# Tuning a nanobody against a GIY-YIG nuclease

The target was a GIY-YIG nuclease family protein, or possibly one domain of it, from a Candidatus Bathyarchaeota archaeon.

Target sequence: MKGVYVLMISVNRDIRINVGALGKINFDKGLYAYVGSGQNNLEKRIRRHLGKTKRKFWHIDYLLDSNHVRVVKFFQKDAEKPAECGIAERISLKGMPVDGFGSSDCKCKSHLFKIKDYQFFREFMQEST

Starting nanobody: QVKLQQSGGGLVQPGGSLRLSCAASESVNSKSEMGWYRQAPGNQRELVATISTRGYALYADSVKGRFTISRDNAKNTVYLQMNNLEPGDTAVYYCNLIVLTRYFEAKDYWGQGTQVTVSS

Modelled complex:
């Protein structure tokens, strides 16, 4: 099952986190959107993000390890990998990018954005509870 | 203020093709997205397709493989090629432009609407 997903992430206070090779990144309190894809099993990829893990593999793993950070909702769409960057570009019209986050293998500036709300994802993605 | 002028549309038989066009009245910056929505009577407006300045397209599942969106940045124009049309594609089609302004704000612009009718 291939697809793209967006995690809705709540940061409940201003924090500063060491994000691997990106270094220390400030995250203001608020709502964030993270865009990713799963090539074999989209649902397993999402479950990994929701679970506890001690191994830091992606930039998002460092952020989700904080006690002040929680995934509150996610969206998914059956789509090929190029749609990941398309969704990221669409989000960039409505959110502030965290530069360099999660984008080492594409030409997008970021896959993590601070946003005000998530209503526009309902236009083109399947909301999951 | 940007204005969107739509053209194309009309009556076509099932299996037929139509091409919609939408031109913006002025140049749009690189922080924009153009697209198409549609609304059939009694239904909510739904997304059909969008395309970024860099050419990344997104499609609704119902039109994937049949419709193609394209964008000519030099002409500030978006196109929707609609192939293998079905009666369920009958709707008013609206061009949409989303432009990032300042302070986390995006501004939406809408075309006047173009009727597409698919019937035998």
């Amino acid at each position: 099952m291939k697809g793209v997903y967006v995690l809705m992430i709540s940061v409940n206070r201003d924090i500063r986190i060491n994000v691997g090779a990106l270094g220390k990144i400030n995250f203001d309190k608020g709502l964030y959107a993270y865009v990713g894809s799963g090539q074999n099993n989209l649902e397993k990829r999402i479950r990994r993000h929701l679970g506890k893990t001690k191994r830091k593999f992606w930039h998002i793993d460092y952020l989700l390890d904080s006690n002040h950070v929680r995934v509150v909702k996610f969206f998914q769409k059956d789509a090929e990998k190029p749609a990941e960057c398309g969704i990221a570009e669409r989000i960039s019209l409505k959110g502030m990018p965290v530069d360099g986050f999660g984008s080492s293998d594409c030409k997008c500036k970021s896959h993590l954005f601070k946003i005000k709300d998530y209503q526009f994802f309902r236009e083109f993605m399947q909301e999951s509870t | 203020q940007v204005k969107l002028q739509q053209s194309g549309g009309g009556l076509v038989q099932p299996g037929g093709s139509l091409r919609l066009s939408c031109a913006a009245s002025e140049s749009v910056n690189s922080k924009s997205e153009m697209g198409w929505y549609r609304q059939a009577p009694g239904n909510q407006r739904e997304l059909v397709a969008t395309i970024s300045t860099r050419g990344y397209a997104l499609y609704a599942d119902s039109v994937k493989g049949r419709f193609t969106i394209s964008r000519d940045n030099a002409k500030n124009t978006v196109y929707l090629q609609m192939n293998n049309l079905e009666p369920g594609d009958t709707a008013v089609y609206y061009c949409n432009l989303i432009v990032l302004t300042r302070y986390f704000e995006a501004k939406d612009y809408w075309g006047q609407g173009t009727q597409v009718t698919v019937s035998s």

The site centred on a target helix bearing G86, I87, E89, R90 and L93, followed by a loop containing G95 and M96. Numbering runs sequentially along each chain, not by an antibody scheme, and residues below belong to the nanobody unless assigned to the target.

In the starting design, S52, R54 and Y56 of CDR2 gathered around target E89, while E33, Y37 and T50 made polar contacts with target R90. CDR3 covered target L93 and the loop beyond it, and the framework reached target K77, E123 and F124.

All structures and binding changes described here are computational predictions, not experimental observations. Each mutant was built from the best design so far, the current lead, and compared with it.

## CDR3 and the end of the helix

A106S, in CDR3, was predicted to strengthen binding. Alanine and serine both only grazed target L93 and K94, so the contacts did not explain the gain, though a small polar side chain may suit a spot beside a lysine. This mutant became the current lead.

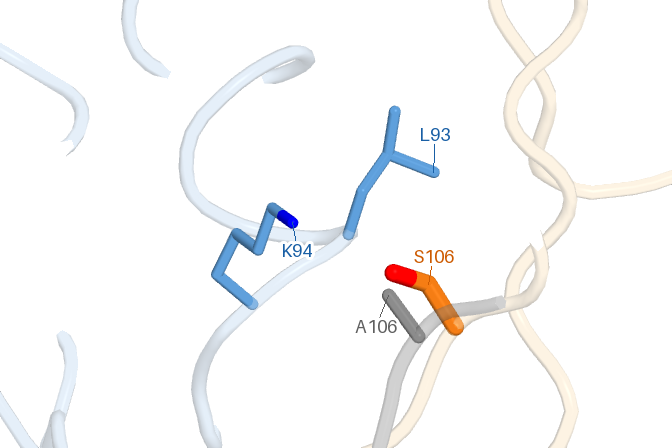
A106S beside target L93 and K94, with the old side chain in gray, the new one in orange and target residues in blue. Dashes in these pictures mark polar contacts in a single prediction; the description keeps to bonds found in a majority of the models.

F104Y, also in CDR3, left predicted binding about the same and was not kept. Phenylalanine lay against target G95, M96, K114, I115 and K116. Tyrosine held on to the first two and traded the rest for target P97, suggesting that this surface could accommodate either ring.

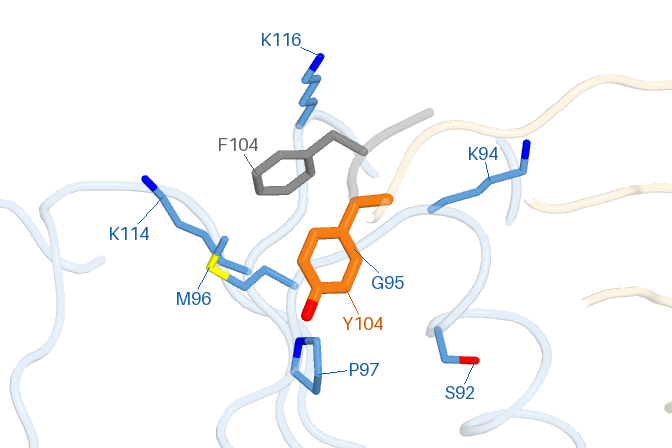
F104Y with target residues including G95, M96, P97, K114 and K116.

With the CDR3 pair L100I and Y103H, the modelled interface deteriorated. Isoleucine still met target L93, but histidine lost the tyrosine's contact with target M96. Elsewhere, L58 gained packing against target R90, while S52, R54 and F104 lost theirs against target E89, K107 and I115, respectively. Neither mutation could be blamed alone, and both were dropped.

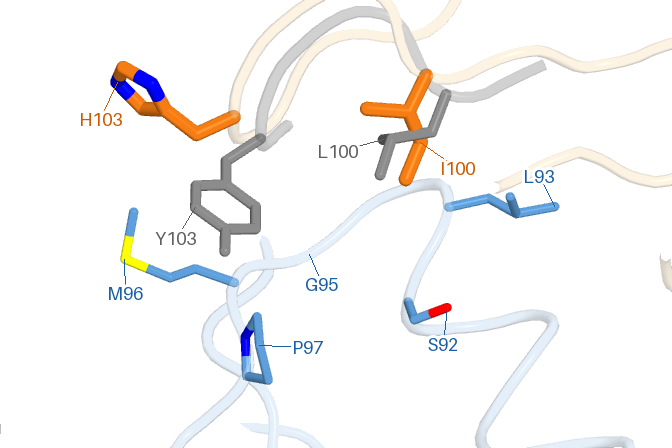
L100I and Y103H with the target stretch of S92, L93, G95, M96 and P97.

## CDR2 and CDR3 along the helix face

Combining S52R in CDR2 with I98L in CDR3 was expected to give a far weaker binder. Serine had hydrogen-bonded to target E89, and isoleucine had rested on target L93. The mutant could not be placed reliably on the target, so its contacts were unknown. Arginine might have been too bulky despite its complementary charge, and the pair was discarded.

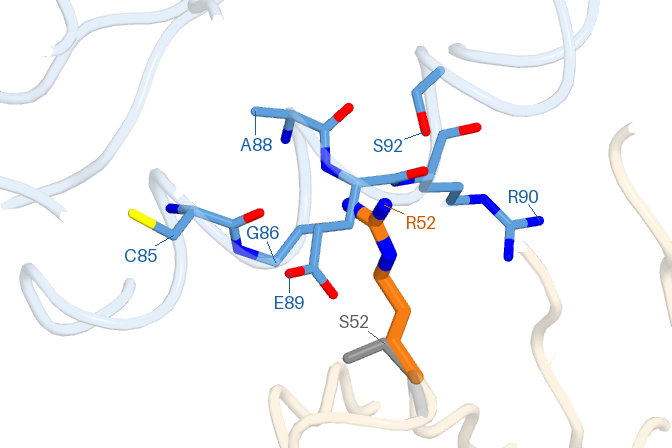
S52R laid onto the earlier design's pose, near target C85, G86, E89 and R90.

L58I in CDR2 and Y103P in CDR3 together improved the modelled interface. Isoleucine retained the leucine's contacts with target G86, I87 and F124, and exchanged target A83 for R90. Proline only brushed target M96, where tyrosine had packed. A better fit against the helix or a stiffer CDR3 could have been responsible, and both mutations joined the current lead.

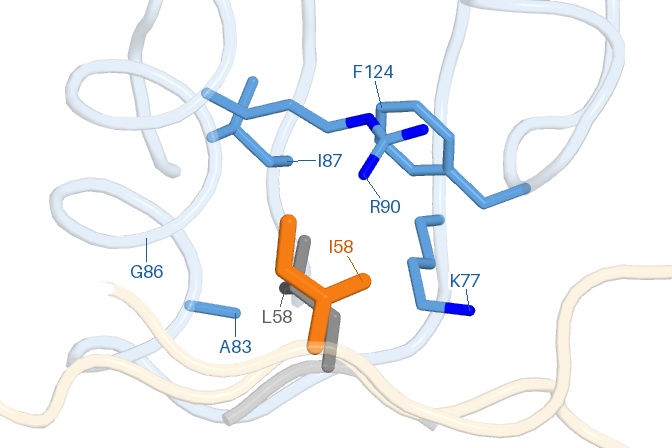
L58I among target K77, A83, G86, I87, R90 and F124.

T50E in CDR2, paired with F104Y, was predicted to weaken binding greatly. In the current lead, T50 lightly touched target R90 and F104 covered the patch around target M96, but the mutant had no dependable binding geometry and was dropped. Since F104Y alone had been neutral in an earlier lead, T50E was the likelier cause. Glutamate may not have fitted there, even with an arginine nearby.

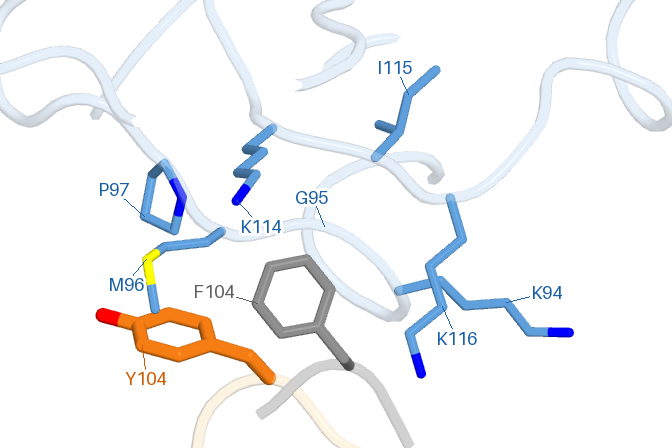
F104Y shown with target G95, M96, K114, I115, K116 and their neighbours.

The mutant carrying T53V in CDR2 and S106A in CDR3 was expected to be a weaker binder. Neither threonine nor valine at 53 made a lasting target contact. Alanine at 106 still skimmed target L93 but no longer reached target K94. Undoing the earlier serine gain was a plausible cause, although T53V may have contributed. The current lead stood.

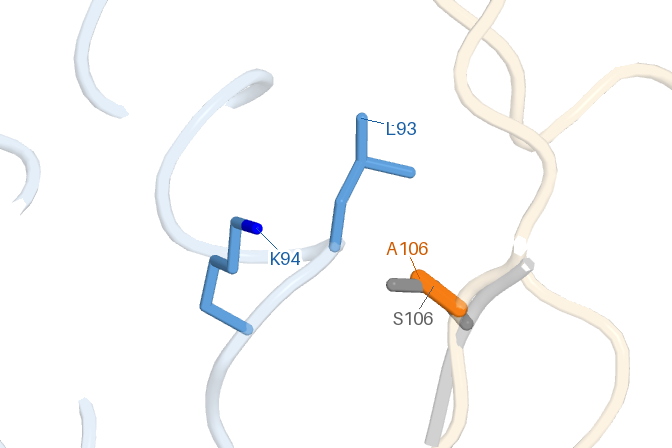
S106A next to target L93 and K94.

With S52R and F104H, the modelled interface deteriorated sharply. Serine had sat against target E89 and phenylalanine against the target M96 patch, whereas the mutant gave no trustworthy complex and was set aside. Both mutants containing S52R had now behaved this way, which pointed to the arginine without clearing the histidine.

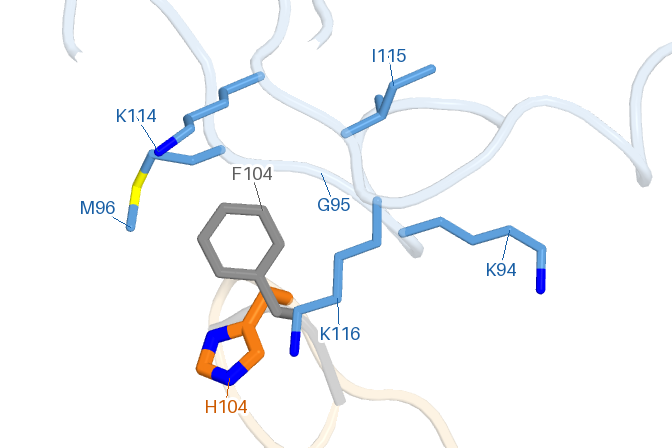
F104H laid onto the earlier design's pose, near target G95, M96, K114, I115 and K116.

## The rim of the site

K31R in CDR1 and A57P in CDR2 made little difference to predicted binding, and neither was kept. Lysine had grazed target S92 and L93, while arginine sat near the like charge of target K109. Proline gave up a faint contact with target A83, and R54 stopped packing against target K107. These peripheral contacts apparently mattered little overall.

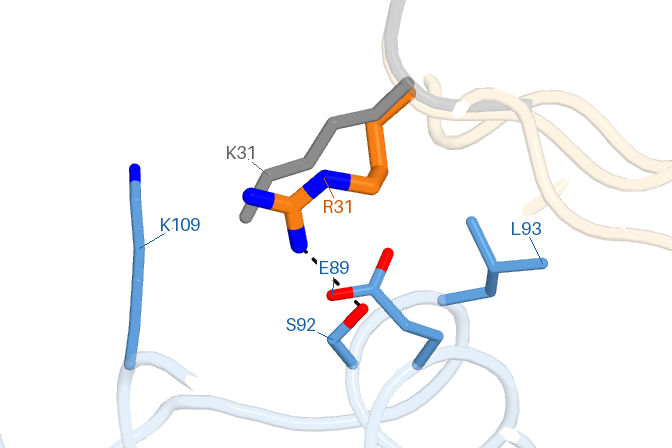
K31R with target E89, S92, L93 and K109.

A57P alone also left the modelled interface about as good as before. The alanine's light touch on target A83 disappeared again, suggesting that it contributed little. The current lead was unchanged.

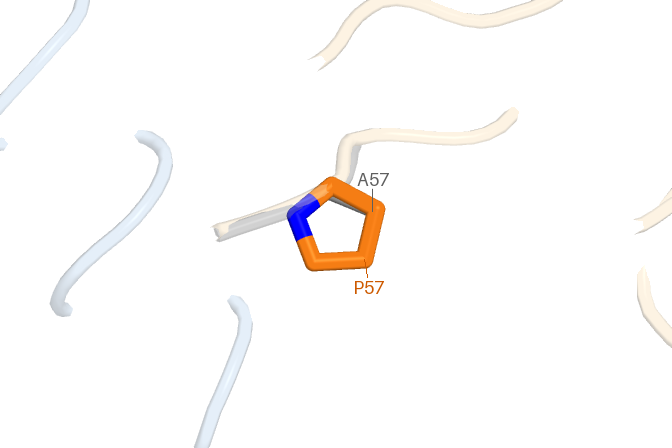
A57P, with no target residue close enough to be drawn.

R54H in CDR2 plus R102S in CDR3 was expected to bind about as well as the current lead, and was not adopted. R54 had formed a salt bridge with target E89 and a hydrogen bond to the backbone of target K107. Histidine packed against both and hydrogen-bonded to the glutamate, which perhaps compensated. Position 102 made no steady contact with either side chain.

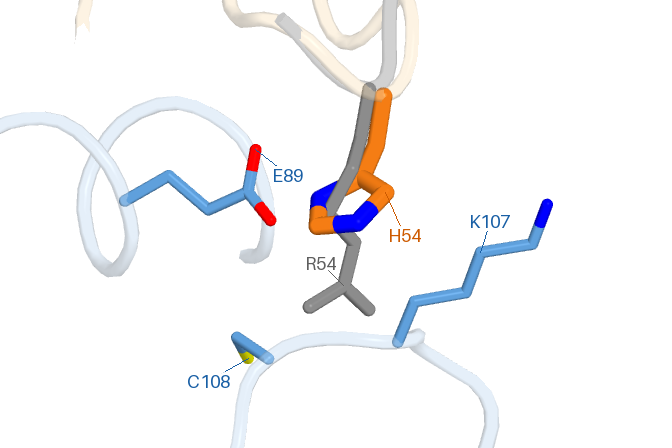
R54H beside target E89, K107 and C108.

## Around target E89, R90 and L93

I98L on its own was predicted to strengthen binding, and it entered the current lead. Both isomers lay against target L93, so the gain may have come from a subtler match in shape. The result also reinforced the suspicion that S52R had caused the trouble when the two were paired.

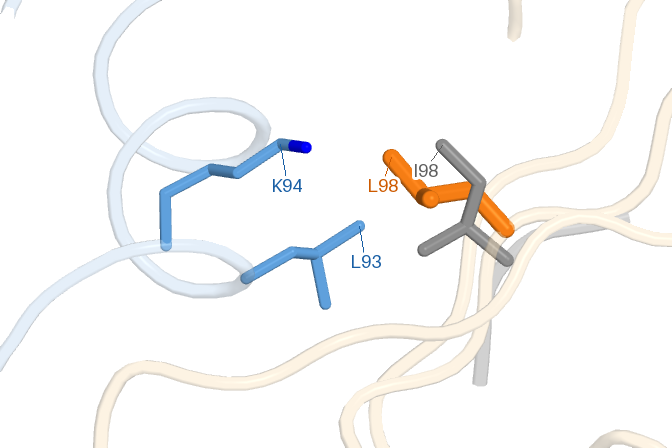
I98L with target L93 and K94.

The CDR3 charge reversal E105R was expected to yield a weaker binder and was dropped. Neither side chain consistently touched the target, and a gained contact between framework L47 and target F124 did not explain the loss. Longer-range repulsion from the target's lysines was one possibility.

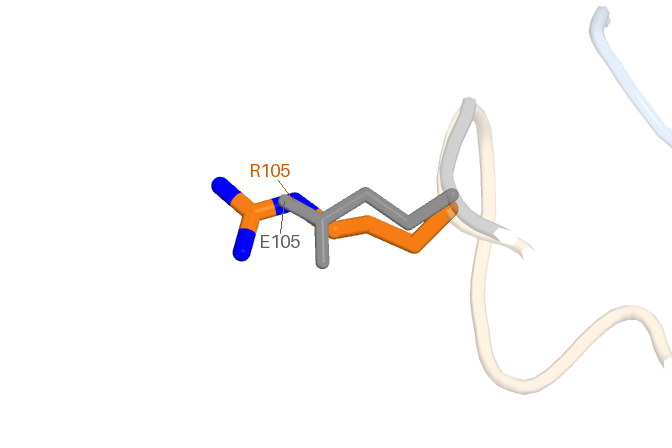
E105R, with no target residue near enough to be shown.

S52V, in CDR2, was predicted to weaken binding severely and was rejected. Valine still touched target E89 but lacked the hydroxyl needed for the hydrogen bond. Y56 also lost its packing against target E89, and I58 came away from target G86 and I87, while L47 gained target E123 and L98 gained target K94. Together with the arginine mutants, this suggested that CDR2 needed a small polar residue here to seat against the helix.

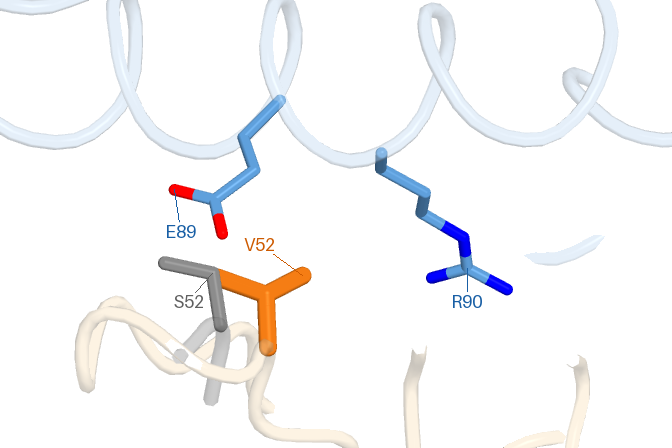
S52V next to target E89 and R90.

With E33D in CDR1 and L100G in CDR3, the modelled interface improved, and both were kept. The shorter aspartate preserved the salt bridge to target R90 and shifted its packing from that residue to target L93, which glycine at 100 now hardly reached. In the framework, Y37 gained packing against target E123, and K64 formed a salt bridge with target D78. The smaller side chains may have let the nanobody settle differently, but their separate effects were unknown.

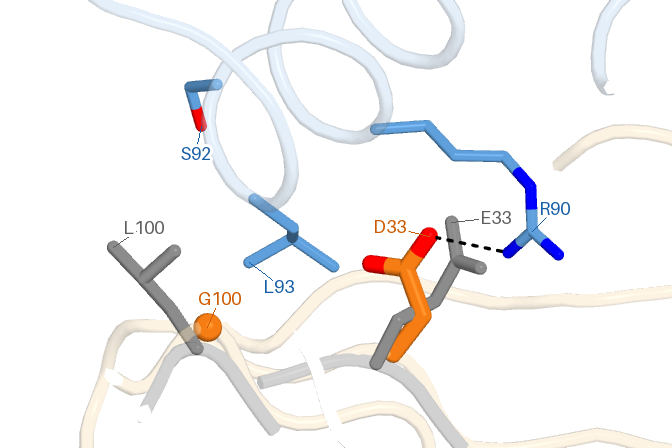
E33D and L100G with target R90, S92 and L93.

## The whole interface

The best design carried E33D, L58I, I98L, L100G, Y103P and A106S. It was expected to be a far stronger binder than the starting nanobody, and its interface was predicted with confidence.

Final nanobody: QVKLQQSGGGLVQPGGSLRLSCAASESVNSKSDMGWYRQAPGNQRELVATISTRGYAIYADSVKGRFTISRDNAKNTVYLQMNNLEPGDTAVYYCNLLVGTRPFESKDYWGQGTQVTVSS

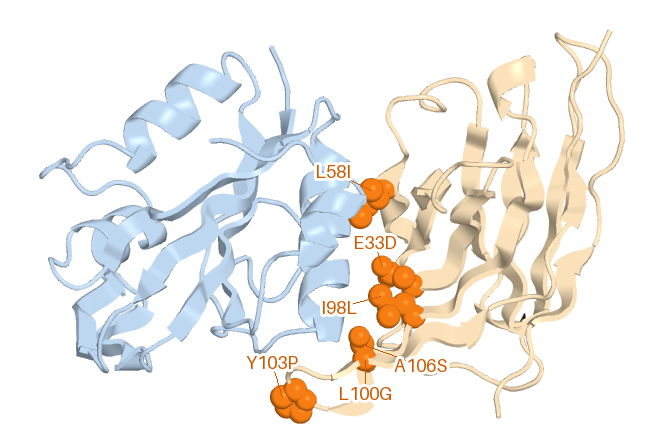
The final complex, with the target in pale blue, the nanobody in pale orange and side chains that differ from the start as orange spheres.

The predictions favored polar partners for the helix's charged residues: an acid at 33 and tyrosine at 37 for target R90, and serine at 52 with a hydrogen-bond donor at 54 for target E89. Packing came from Y56 and I58 along the helix, leucine at 98 on target L93, and phenylalanine or tyrosine at 104 over target G95 and M96. Serine was preferred to alanine at 106, where it hydrogen-bonded to target K94 in the final model. Framework D61 and K64 added salt bridges to target K77 and D78.

The clearest thing to avoid was a larger residue in place of S52. The predictions also argued against arginine at 105 and, less directly, glutamate at 50. Near this helix, an opposite charge alone did not seem to be enough: the side chain probably also had to fit the space available.